# Mutating a minibinder against a Thioalkalivibrio thiol:disulfide interchange protein

The starting design is a 76-residue minibinder that rests its first, third and fourth helices against its target, a thiol:disulfide interchange protein from Thioalkalivibrio. Every structure and binding outcome described here is computed rather than measured.

Target sequence: MKRREFMGALGGAGLLLATGTSLAAEYREGQHYRAIQPPLDTGLEDGKIQVVEIFWYGCPHCYEFEPKVQAWKPGLADDVQFEYLPAPMNDVWALHARVYYTAEKLGVLDEVHQAFYDAIHDQGRQLRSESAILRFINQRGLDADEFRETMRSDAIRQRIVEATEAVQDYGVGGVPTLVVNGEAIVSASMAGGHDEMLEVADYLIERARG

Starting design: MKFVEEDLKGLDDDETFEKLKEYTKGMSFEEAKEYFDEYVKRGLEGAYELFQAIYMNLPKEEKSKFYDENYKKIFQ

Predicted complex (target, then binder):
């Protein structure tokens, strides 16, 4: 009697959880994500959907999120453009943003991006000065003189100005943050975790399609 | 509580981190938090290196808690 009533209620609740989680997942503005109003221009061609990850190499939450992003990205359709935005929130964050943009400009991002994260979080390297960063670059077998010259260039300085303006325009106060199509902001606290950020992003991408 | 300013003189950031990692090895979360708070309160050099040293020494399940509770003391 008691077990039967309990098992019946459990079975029904289990079914609802499975169907609600897998089939009818919808996310709400103000609960799982925040709308950007008015929406910001992505600068992409019509029909393209931008997803931006706002990050900082020094943040352990960003470090923990990165393998999940890397697993998620290959599943994105051709109409989705994923971009990193290194947040230049203070001098150290700006220095790390210059590392990102320099590695991108020199075509060595695949050599630098994960290794820089690992150096900080697995190896305890401080990497808070240009000389420490250039030593890291040299240890990777990369051209440290070229990296230094590029990192100090007007082109990289302009990328930092643009990144600063973008973070301000999005109204972002923390990292990691996903921005979907200039229309919505997703944080771990709102979404309920790192996996949930990606689930909310998938929902928002589909909605942006129409 | 002993502070190690003399042992850190002349060290670069990585050497400072390694020294502080040894000093804080084996501290519980509560011991590490108390040490860090007093270190910062005293305005000693190497607070970022200490933060990271403690972070690296803590068990995985405590790392995020330590970061979230203390990052403002370092990055603001």
């Amino acid at each position: 009697m008691k077990r039967r009533e309990f098992m019946g209620a459990l079975g029904g609740a289990g079914l609802l959880l499975a169907t609600g989680t897998s089939l009818a997942a919808e996310y709400r503005e103000g609960q799982h994500y925040r709308a950007i109003q008015p929406p910001l221009d992505t600068g992409l061609e019509d029909g393209k959907i931008q997803v931006v990850e706002i990050f900082w190499y020094g943040c352990p939450h960003c470090y923990e999120f990165e393998p999940k992003v890397q697993a998620w990205k290959p599943g994105l359709a051709d109409d989705v453009q994923f971009e990193y935005l290194p947040a230049p929130m203070n001098d150290v964050w700006a220095l790390h943003a210059r590392v990102y943009y320099t590695a991108e400009k020199l075509g060595v991002l695949d050599e630098v991006h994960q290794a820089f994260y690992d150096a900080i979080h697995d190896q305890g390297r401080q990497l808070r000065s240009e000389s420490a960063i250039l030593r890291f670059i040299n240890q990777r077998g990369l051209d440290a003189d070229e990296f230094r010259e590029t990192m100090r260039s007007d082109a990289i300085r302009q990328r930092i100005v643009e990144a600063t303006e973008a973070v301000q325009d999005y109204g972002v106060g923390g990292v990691p943050t996903l921005v979907v199509n200039g229309e919505a902001i997703v944080s771990a606290s709102m979404a309920g975790g790192h996996d949930e950020m990606l689930e909310v992003a998938d929902y928002l991408i589909e909605r942006a399609r129409g | 509580m002993k502070f190690v300013e003399e042992d850190l003189k002349g060290l670069d950031d990585d050497e400072t981190f390694e020294k502080l990692k040894e000093y804080t090895k084996g501290m519980s979360f509560e011991e590490a938090k108390e040490y860090f708070d007093e270190y910062v309160k005293r305005g000693l050099e190497g607070a970022y290196e200490l933060f990271q040293a403690i972070y690296m020494n803590l068990p995985k399940e405590e790392k995020s808690k330590f970061y979230d509770e203390n990052y403002k003391k370092i990055f603001q």

Helices 1 and 3 of the binder meet a target loop running from G124 to R128. The binder's D13 and E49 each form a salt bridge with target R128 and lie against target Q126, and binder Y48 touches both residues. Binder D14 hydrogen-bonds to the backbone of Q126, while binder F17 covers G124 and Q126.

Further along helix 3, Q52 touches target G124 and hydrogen-bonds to target Q126 and the backbone of target I120. Binder Y55 leans on target P60, and binder M56 on target D122. In helix 4, Y67 lies across the target's C59, P60 and H61, and D68 hydrogen-bonds to that histidine. Binder F75 rests on target W56, and its backbone hydrogen-bonds to target N90.

Each candidate is made from the current lead, the best design so far, and compared with it. The starting design is the first lead.

## 1. D13Q

What effect does D13Q have on the binder's predicted affinity for the target?

Prediction: No discernible effect is expected, and the current lead stays.

Glutamine at this helix 1 position still lies against target Q126 but, being uncharged, gives up the salt bridge to target R128. Binder Y48 also loses touch with Q126. The salt bridge appears dispensable here, perhaps because binder E49 still pairs with the same arginine.

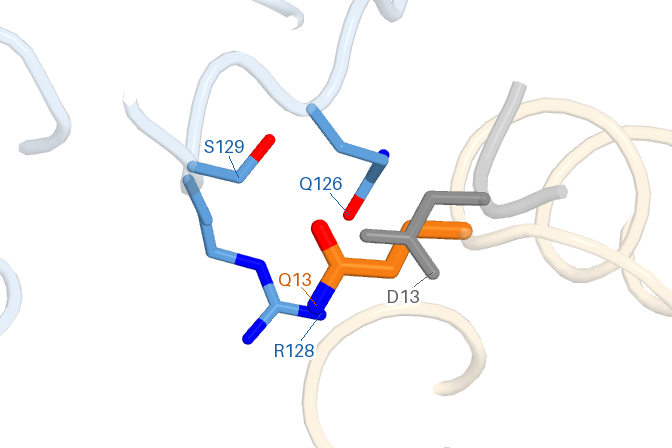
The D13Q mutation, with the old side chain in gray, the new one in orange, and target Q126, R128 and S129 in blue. These views use one predicted model apiece and draw its polar contacts as dashes; the text goes by what most predictions agree on, which may be fewer bonds.

## 2. D14S and M56H

Is the candidate with D14S and M56H expected to keep, gain or lose binding?

Prediction: It is likely to lose a great deal of binding, so neither mutation is kept.

In the current lead, D14 hydrogen-bonds to the backbone of target Q126, and M56 touches target D122. The candidate cannot be placed reliably on the target. Serine may be too short for the backbone bond, and histidine may fit less well than flexible, nonpolar methionine, but their effects cannot be separated.

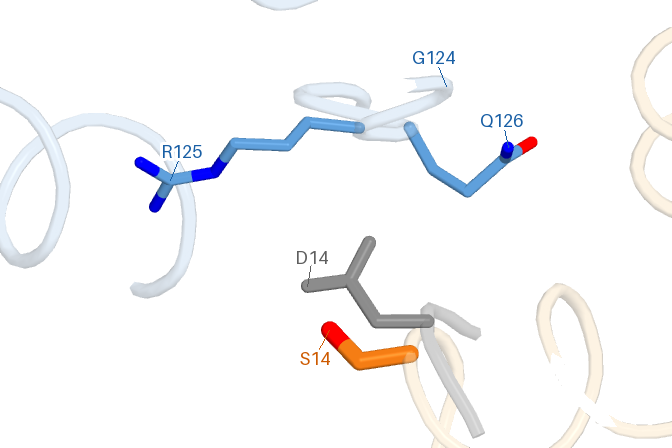
D14S, with the candidate overlaid on the earlier design's pose, beside target G124, R125 and Q126.

## 3. Y48S

Is the modelled effect of Y48S on interface affinity enhancing, neutral or detrimental?

Prediction: Detrimental. Computed binding falls, and the tyrosine stays.

Y48, in the binder's helix 3, lies against target Q126 and R128. With serine there, no dependable binding arrangement emerges. Serine keeps a hydroxyl but has neither the reach nor the flat surface of tyrosine, so it probably leaves these long target side chains less well supported.

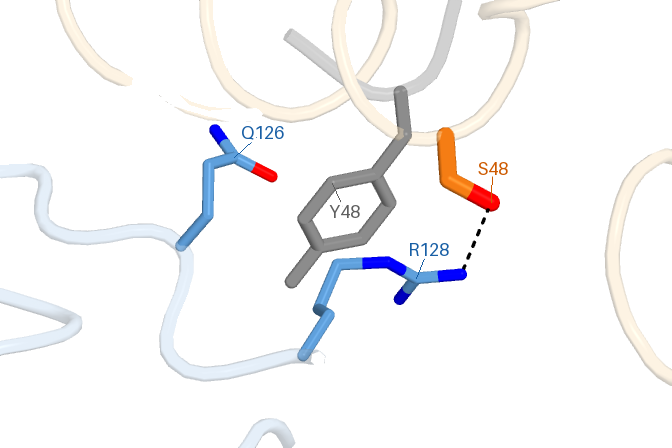
Y48S shown with target Q126 and R128.

## 4. Q52Y

Compared with the current lead, does the Q52Y candidate have improved predicted binding?

Prediction: No, modelled binding is on a par, and the lead is unchanged.

Binder Q52 touches target G124 and hydrogen-bonds to target Q126 and the I120 backbone. Tyrosine instead presses against I120 and hydrogen-bonds to the backbone of target G58, while binder Y48 loses its contact with Q126. The new interactions may roughly compensate for the old, which suggests that the glutamine's particular bonds are not essential.

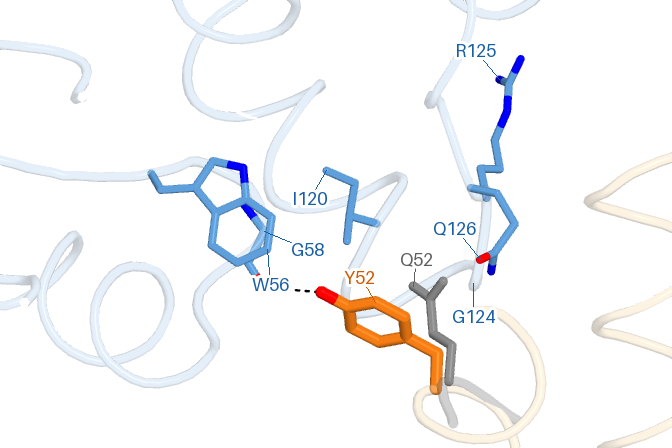
Q52Y among target residues including G58, I120, G124 and Q126.

## 5. F75Y

Is predicted binding to the target enhanced by F75Y?

Prediction: No, it is expected to be essentially unaltered, so F75 remains.

Either ring at this helix 4 position rests on target W56. The backbone hydrogen bond to target N90 disappears, as does the contact between binder Y48 and target Q126. Aromatic packing is plausibly what counts here, and the added hydroxyl finds no partner on the target.

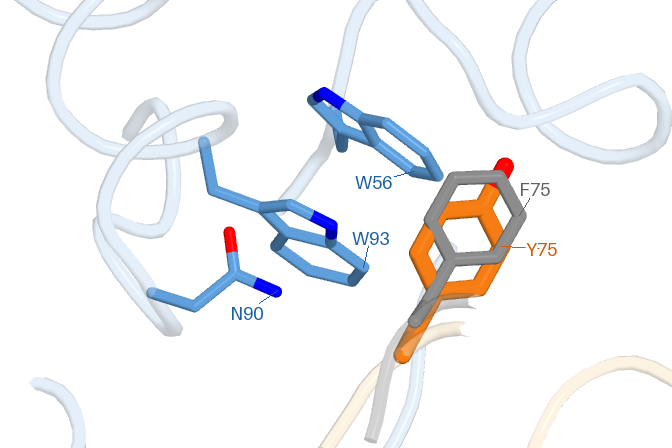
F75Y next to target W56, N90 and W93.

## 6. D13Y

Does D13Y make the binder bind the target better in the model?

Prediction: No, it is predicted to bind worse and is set aside.

Binder D13 touches target Q126 and pairs with target R128, whereas the tyrosine candidate has no trustworthy placement. Lost charge alone is an unlikely explanation, since neutral glutamine is tolerated in candidate 1. More probably, a bulky, rigid ring fits poorly against this part of the loop.

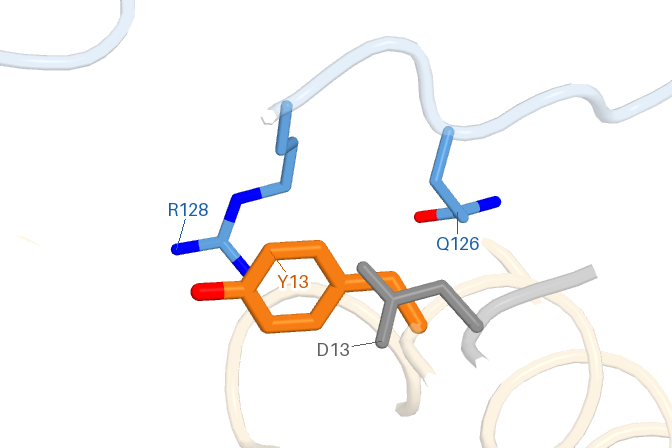
D13Y alongside target Q126 and R128.

## 7. Y48F and E49R

How do Y48F and E49R together affect predicted affinity?

Prediction: Computed affinity decreases sharply, and both mutations are dropped.

In the current lead, Y48 and E49 both engage target Q126 and R128. How the candidate would sit is uncertain. E49R replaces a salt-bridge partner of R128 with a like charge, which could repel it, while Y48F removes a hydroxyl. Either or both could cause the loss.

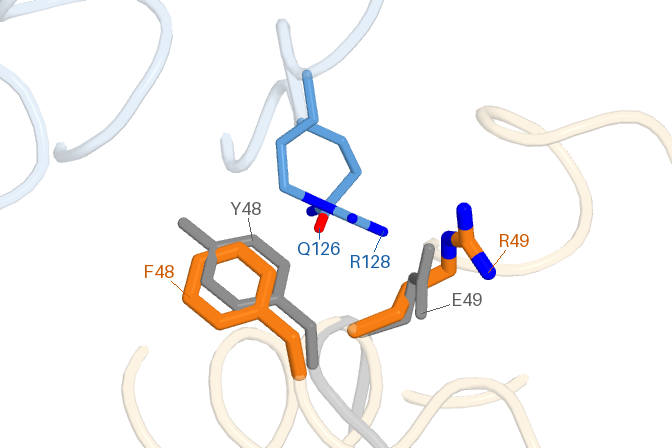
Y48F and E49R, superimposed on the earlier design's pose, with target Q126 and R128.

## 8. D14H and D68S

Should the candidate with D14H and D68S be expected to keep, gain or lose binding?

Prediction: A large loss of binding is expected, and the current lead stands.

These binder aspartates hold separate parts of the site: D14 bonds to the backbone of target Q126, and D68 to target H61. With both replaced, no convincing complex is found. The loss of good hydrogen-bond acceptors may be responsible. As in candidate 2, however, D14 changes alongside another residue, so its own importance is unresolved.

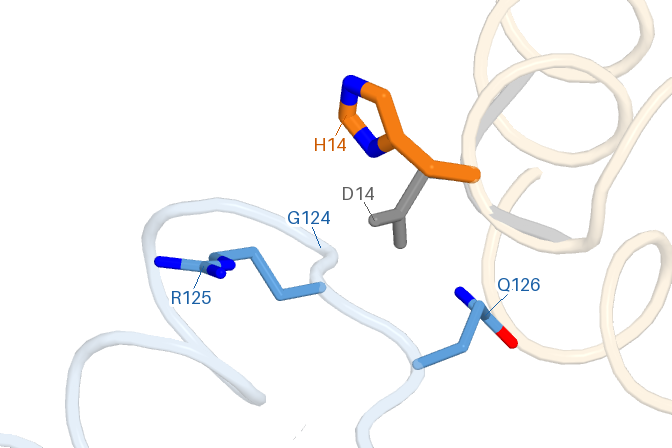
D14H, laid onto the earlier design's pose, near target G124, R125 and Q126.

## 9. Y55A and M56W

Are Y55A and M56W together enhancing, neutral or detrimental for modelled affinity?

Prediction: Strongly enhancing in the model. This candidate becomes the current lead, and both mutations carry forward.

Binder Y55 leans on target P60, but alanine makes no consistent contact with the target. At binder position 56, methionine touches only target D122, whereas tryptophan spreads over D122, Q123 and G124, where a target helix runs into the loop.

Other contacts shift too. Binder Y67 gains contact with the target's own W56, and binder D68 now packs against target H61. Binder Q52 trades its hydrogen bonds to target I120 and Q126 for simple contact with Q126, and binder Y48 lets go of Q126.

The broad indole ring may cover the helix end better than methionine, and the small alanine may give the binder room to settle. Neither mutation is tested alone, so the gain belongs to the pair.

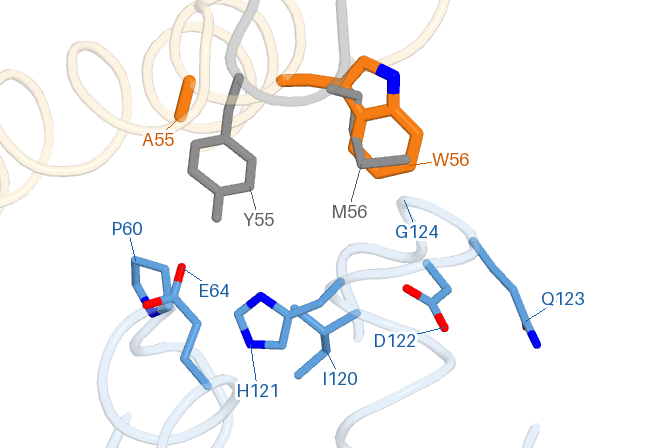
M56W and Y55A with target residues including P60, D122, Q123 and G124.

## 10. Q52N

Against the current lead, does the Q52N version show improved predicted binding?

Prediction: Yes, computed binding improves. Q52N joins Y55A and M56W in the current lead.

Before the mutation, binder Q52 rests against target Q126 without hydrogen-bonding to it. Asparagine carries the same amide on a side chain one carbon shorter, and it does form a hydrogen bond to Q126. The shorter reach probably suits the adjusted interface, enough to outweigh the lost packing of binder D68 against target H61.

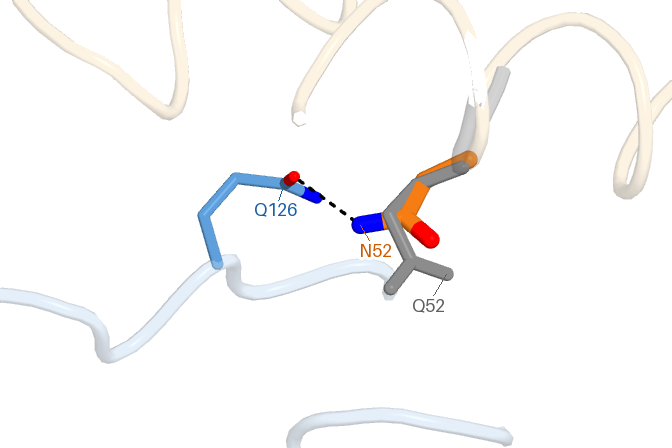
Q52N beside target Q126.

## 11. Y48S

Is predicted binding enhanced when Y48S is made in this lead?

Prediction: No, it is expected to be greatly diminished, and Y48 is retained.

Binder Y48 now rests on target V92 and R128, and the serine candidate again lacks a reliable placement. A ring can cover both a nonpolar valine and the flank of an arginine, while serine probably leaves a gap. The improvements elsewhere on helix 3 do not appear to make the tyrosine expendable.

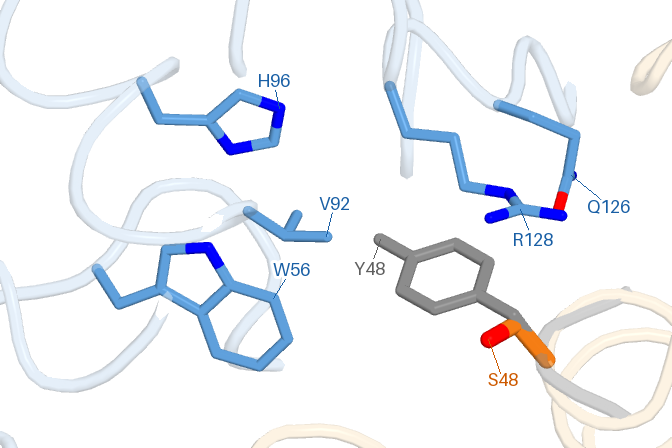
Y48S, overlaid on the earlier design's pose, with target W56, V92, H96, Q126 and R128.

## 12. Y48Q

Does Y48Q give better modelled binding to the target?

Prediction: No, it is predicted to bind much worse, and the lead holds.

Glutamine is longer than serine and can also hydrogen-bond, yet this candidate has no clear position on the target either. A flexible polar side chain seems a poor substitute for the tyrosine that lies against target V92 and R128.

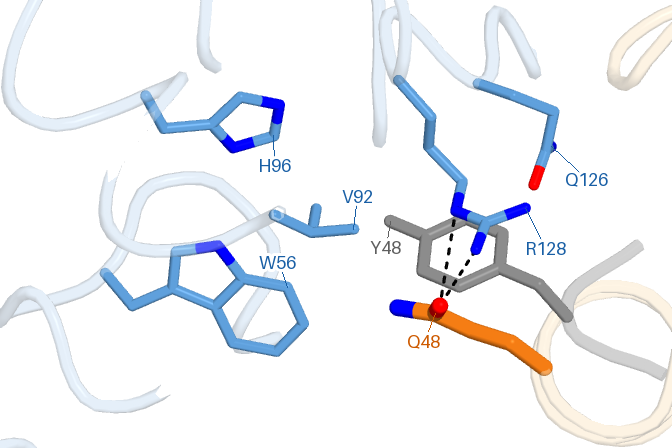
Y48Q among target W56, V92, H96, Q126 and R128.

## 13. E49D

What does E49D do to the binder's predicted affinity?

Prediction: Modelled affinity decreases steeply, so E49 stays.

Binder E49 lies along target Q126 and forms a salt bridge with target R128. Aspartate keeps the charge, but the complex can no longer be modelled with confidence. The likely issue is reach: with one carbon fewer, the side chain may be unable to meet the arginine while touching Q126.

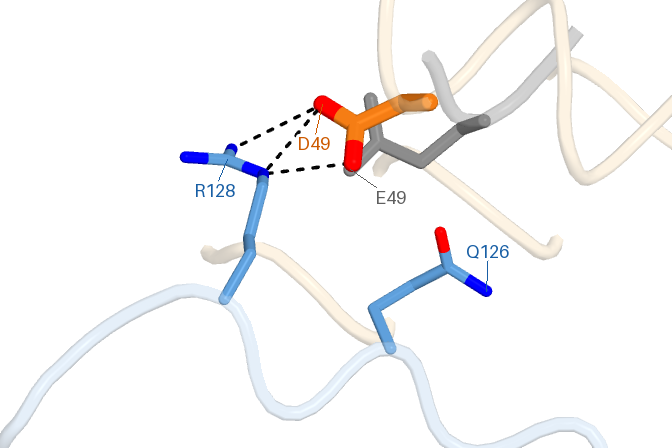
E49D shown with target Q126 and R128.

## 14. D13L and W56H

With the binder mutations D13L and W56H, is the candidate expected to keep, gain or lose binding?

Prediction: It is likely to lose binding heavily, and neither mutation is adopted.

In the current lead, D13 touches target Q126 and R128 and forms a salt bridge with the latter, while binder W56 covers target D122 to G124. The candidate's placement is unresolved. Leucine puts a nonpolar group beside polar target residues, and histidine offers less surface than tryptophan. Both could contribute, in unknown shares.

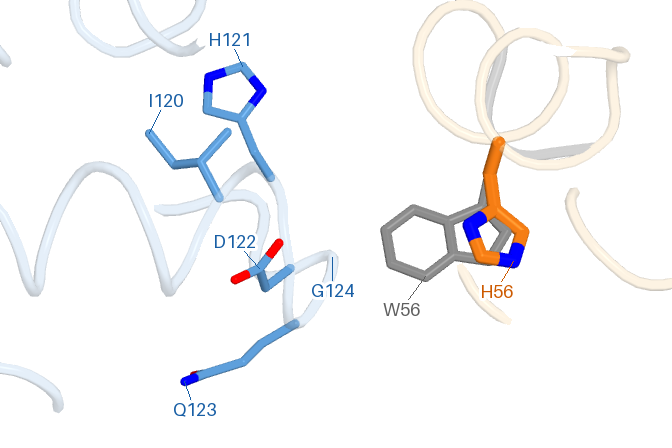
Binder W56H, superimposed on the earlier design's pose, with target I120, H121, D122, Q123 and G124.

## 15. Y48F

How should the modelled effect of Y48F on affinity be classed: enhancing, neutral or detrimental?

Prediction: Strongly detrimental in the model, so the current lead is kept.

Phenylalanine rests on target V92 and R128 just as the binder's tyrosine does, so the contacts do not explain the drop. The hydroxyl is the only chemical difference and presumably matters, though its role is unclear.

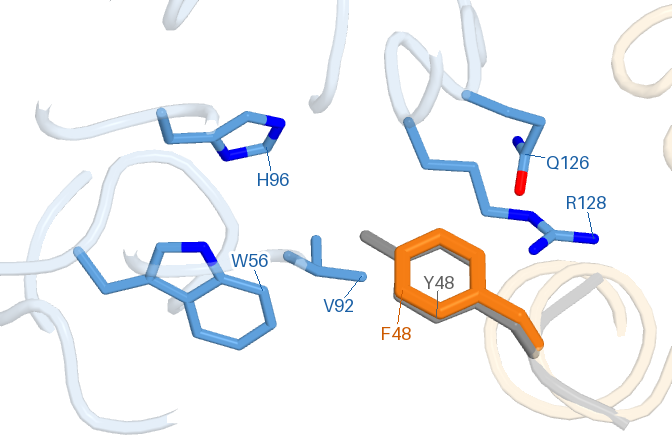
Y48F with target W56, V92, H96, Q126 and R128.

## The final design and what the target favors

The best design overall is candidate 10, which carries Q52N, Y55A and M56W. It is predicted to bind far better than the starting design, and its interface is modelled with confidence.

Final design: MKFVEEDLKGLDDDETFEKLKEYTKGMSFEEAKEYFDEYVKRGLEGAYELFNAIAWNLPKEEKSKFYDENYKKIFQ

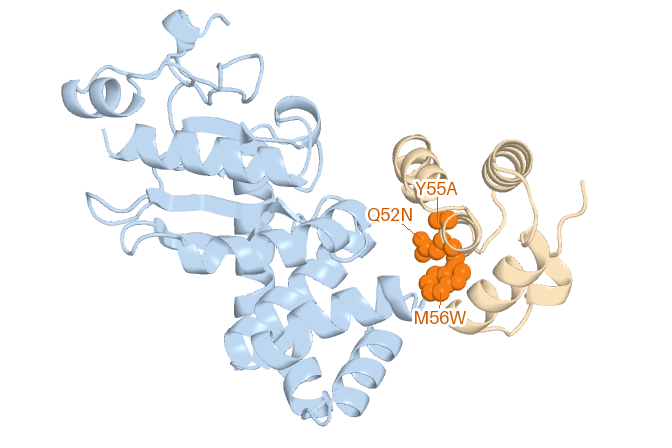
The whole final complex, with the target in pale blue, the binder in pale orange, and the side chains changed by Q52N, Y55A and M56W as orange spheres.

The predictions favor a binder that surrounds the target's G124 to R128 loop. The clearest preferences are tyrosine at binder position 48, against target V92 and R128, and glutamate at 49, long enough to pair with R128. Position 13 accepts aspartate or, in the starting design, glutamine. Binder D14 bonds to the loop's backbone and F17 covers its surface, although D14 is never mutated alone and F17 is untested.

Further along helix 3, the predictions favor a small alanine at 55 together with a broad tryptophan at 56 and, in that setting, the short amide of asparagine at 52. Helix 4 supplies an aromatic face: Y67 on target W56 and C59 to H61, Y71 on target W93, and F75 on target W56, N90, V92 and W93. Binder D68 adds a hydrogen bond to target H61. This face is little explored, though the starting design tolerates tyrosine at 75.

The predictions argue against serine, glutamine or even phenylalanine at binder position 48, a shorter acid at 49, and tyrosine at 13. They also disfavor the paired mutations that replace D14, reverse the charge at 49 or put histidine at 56.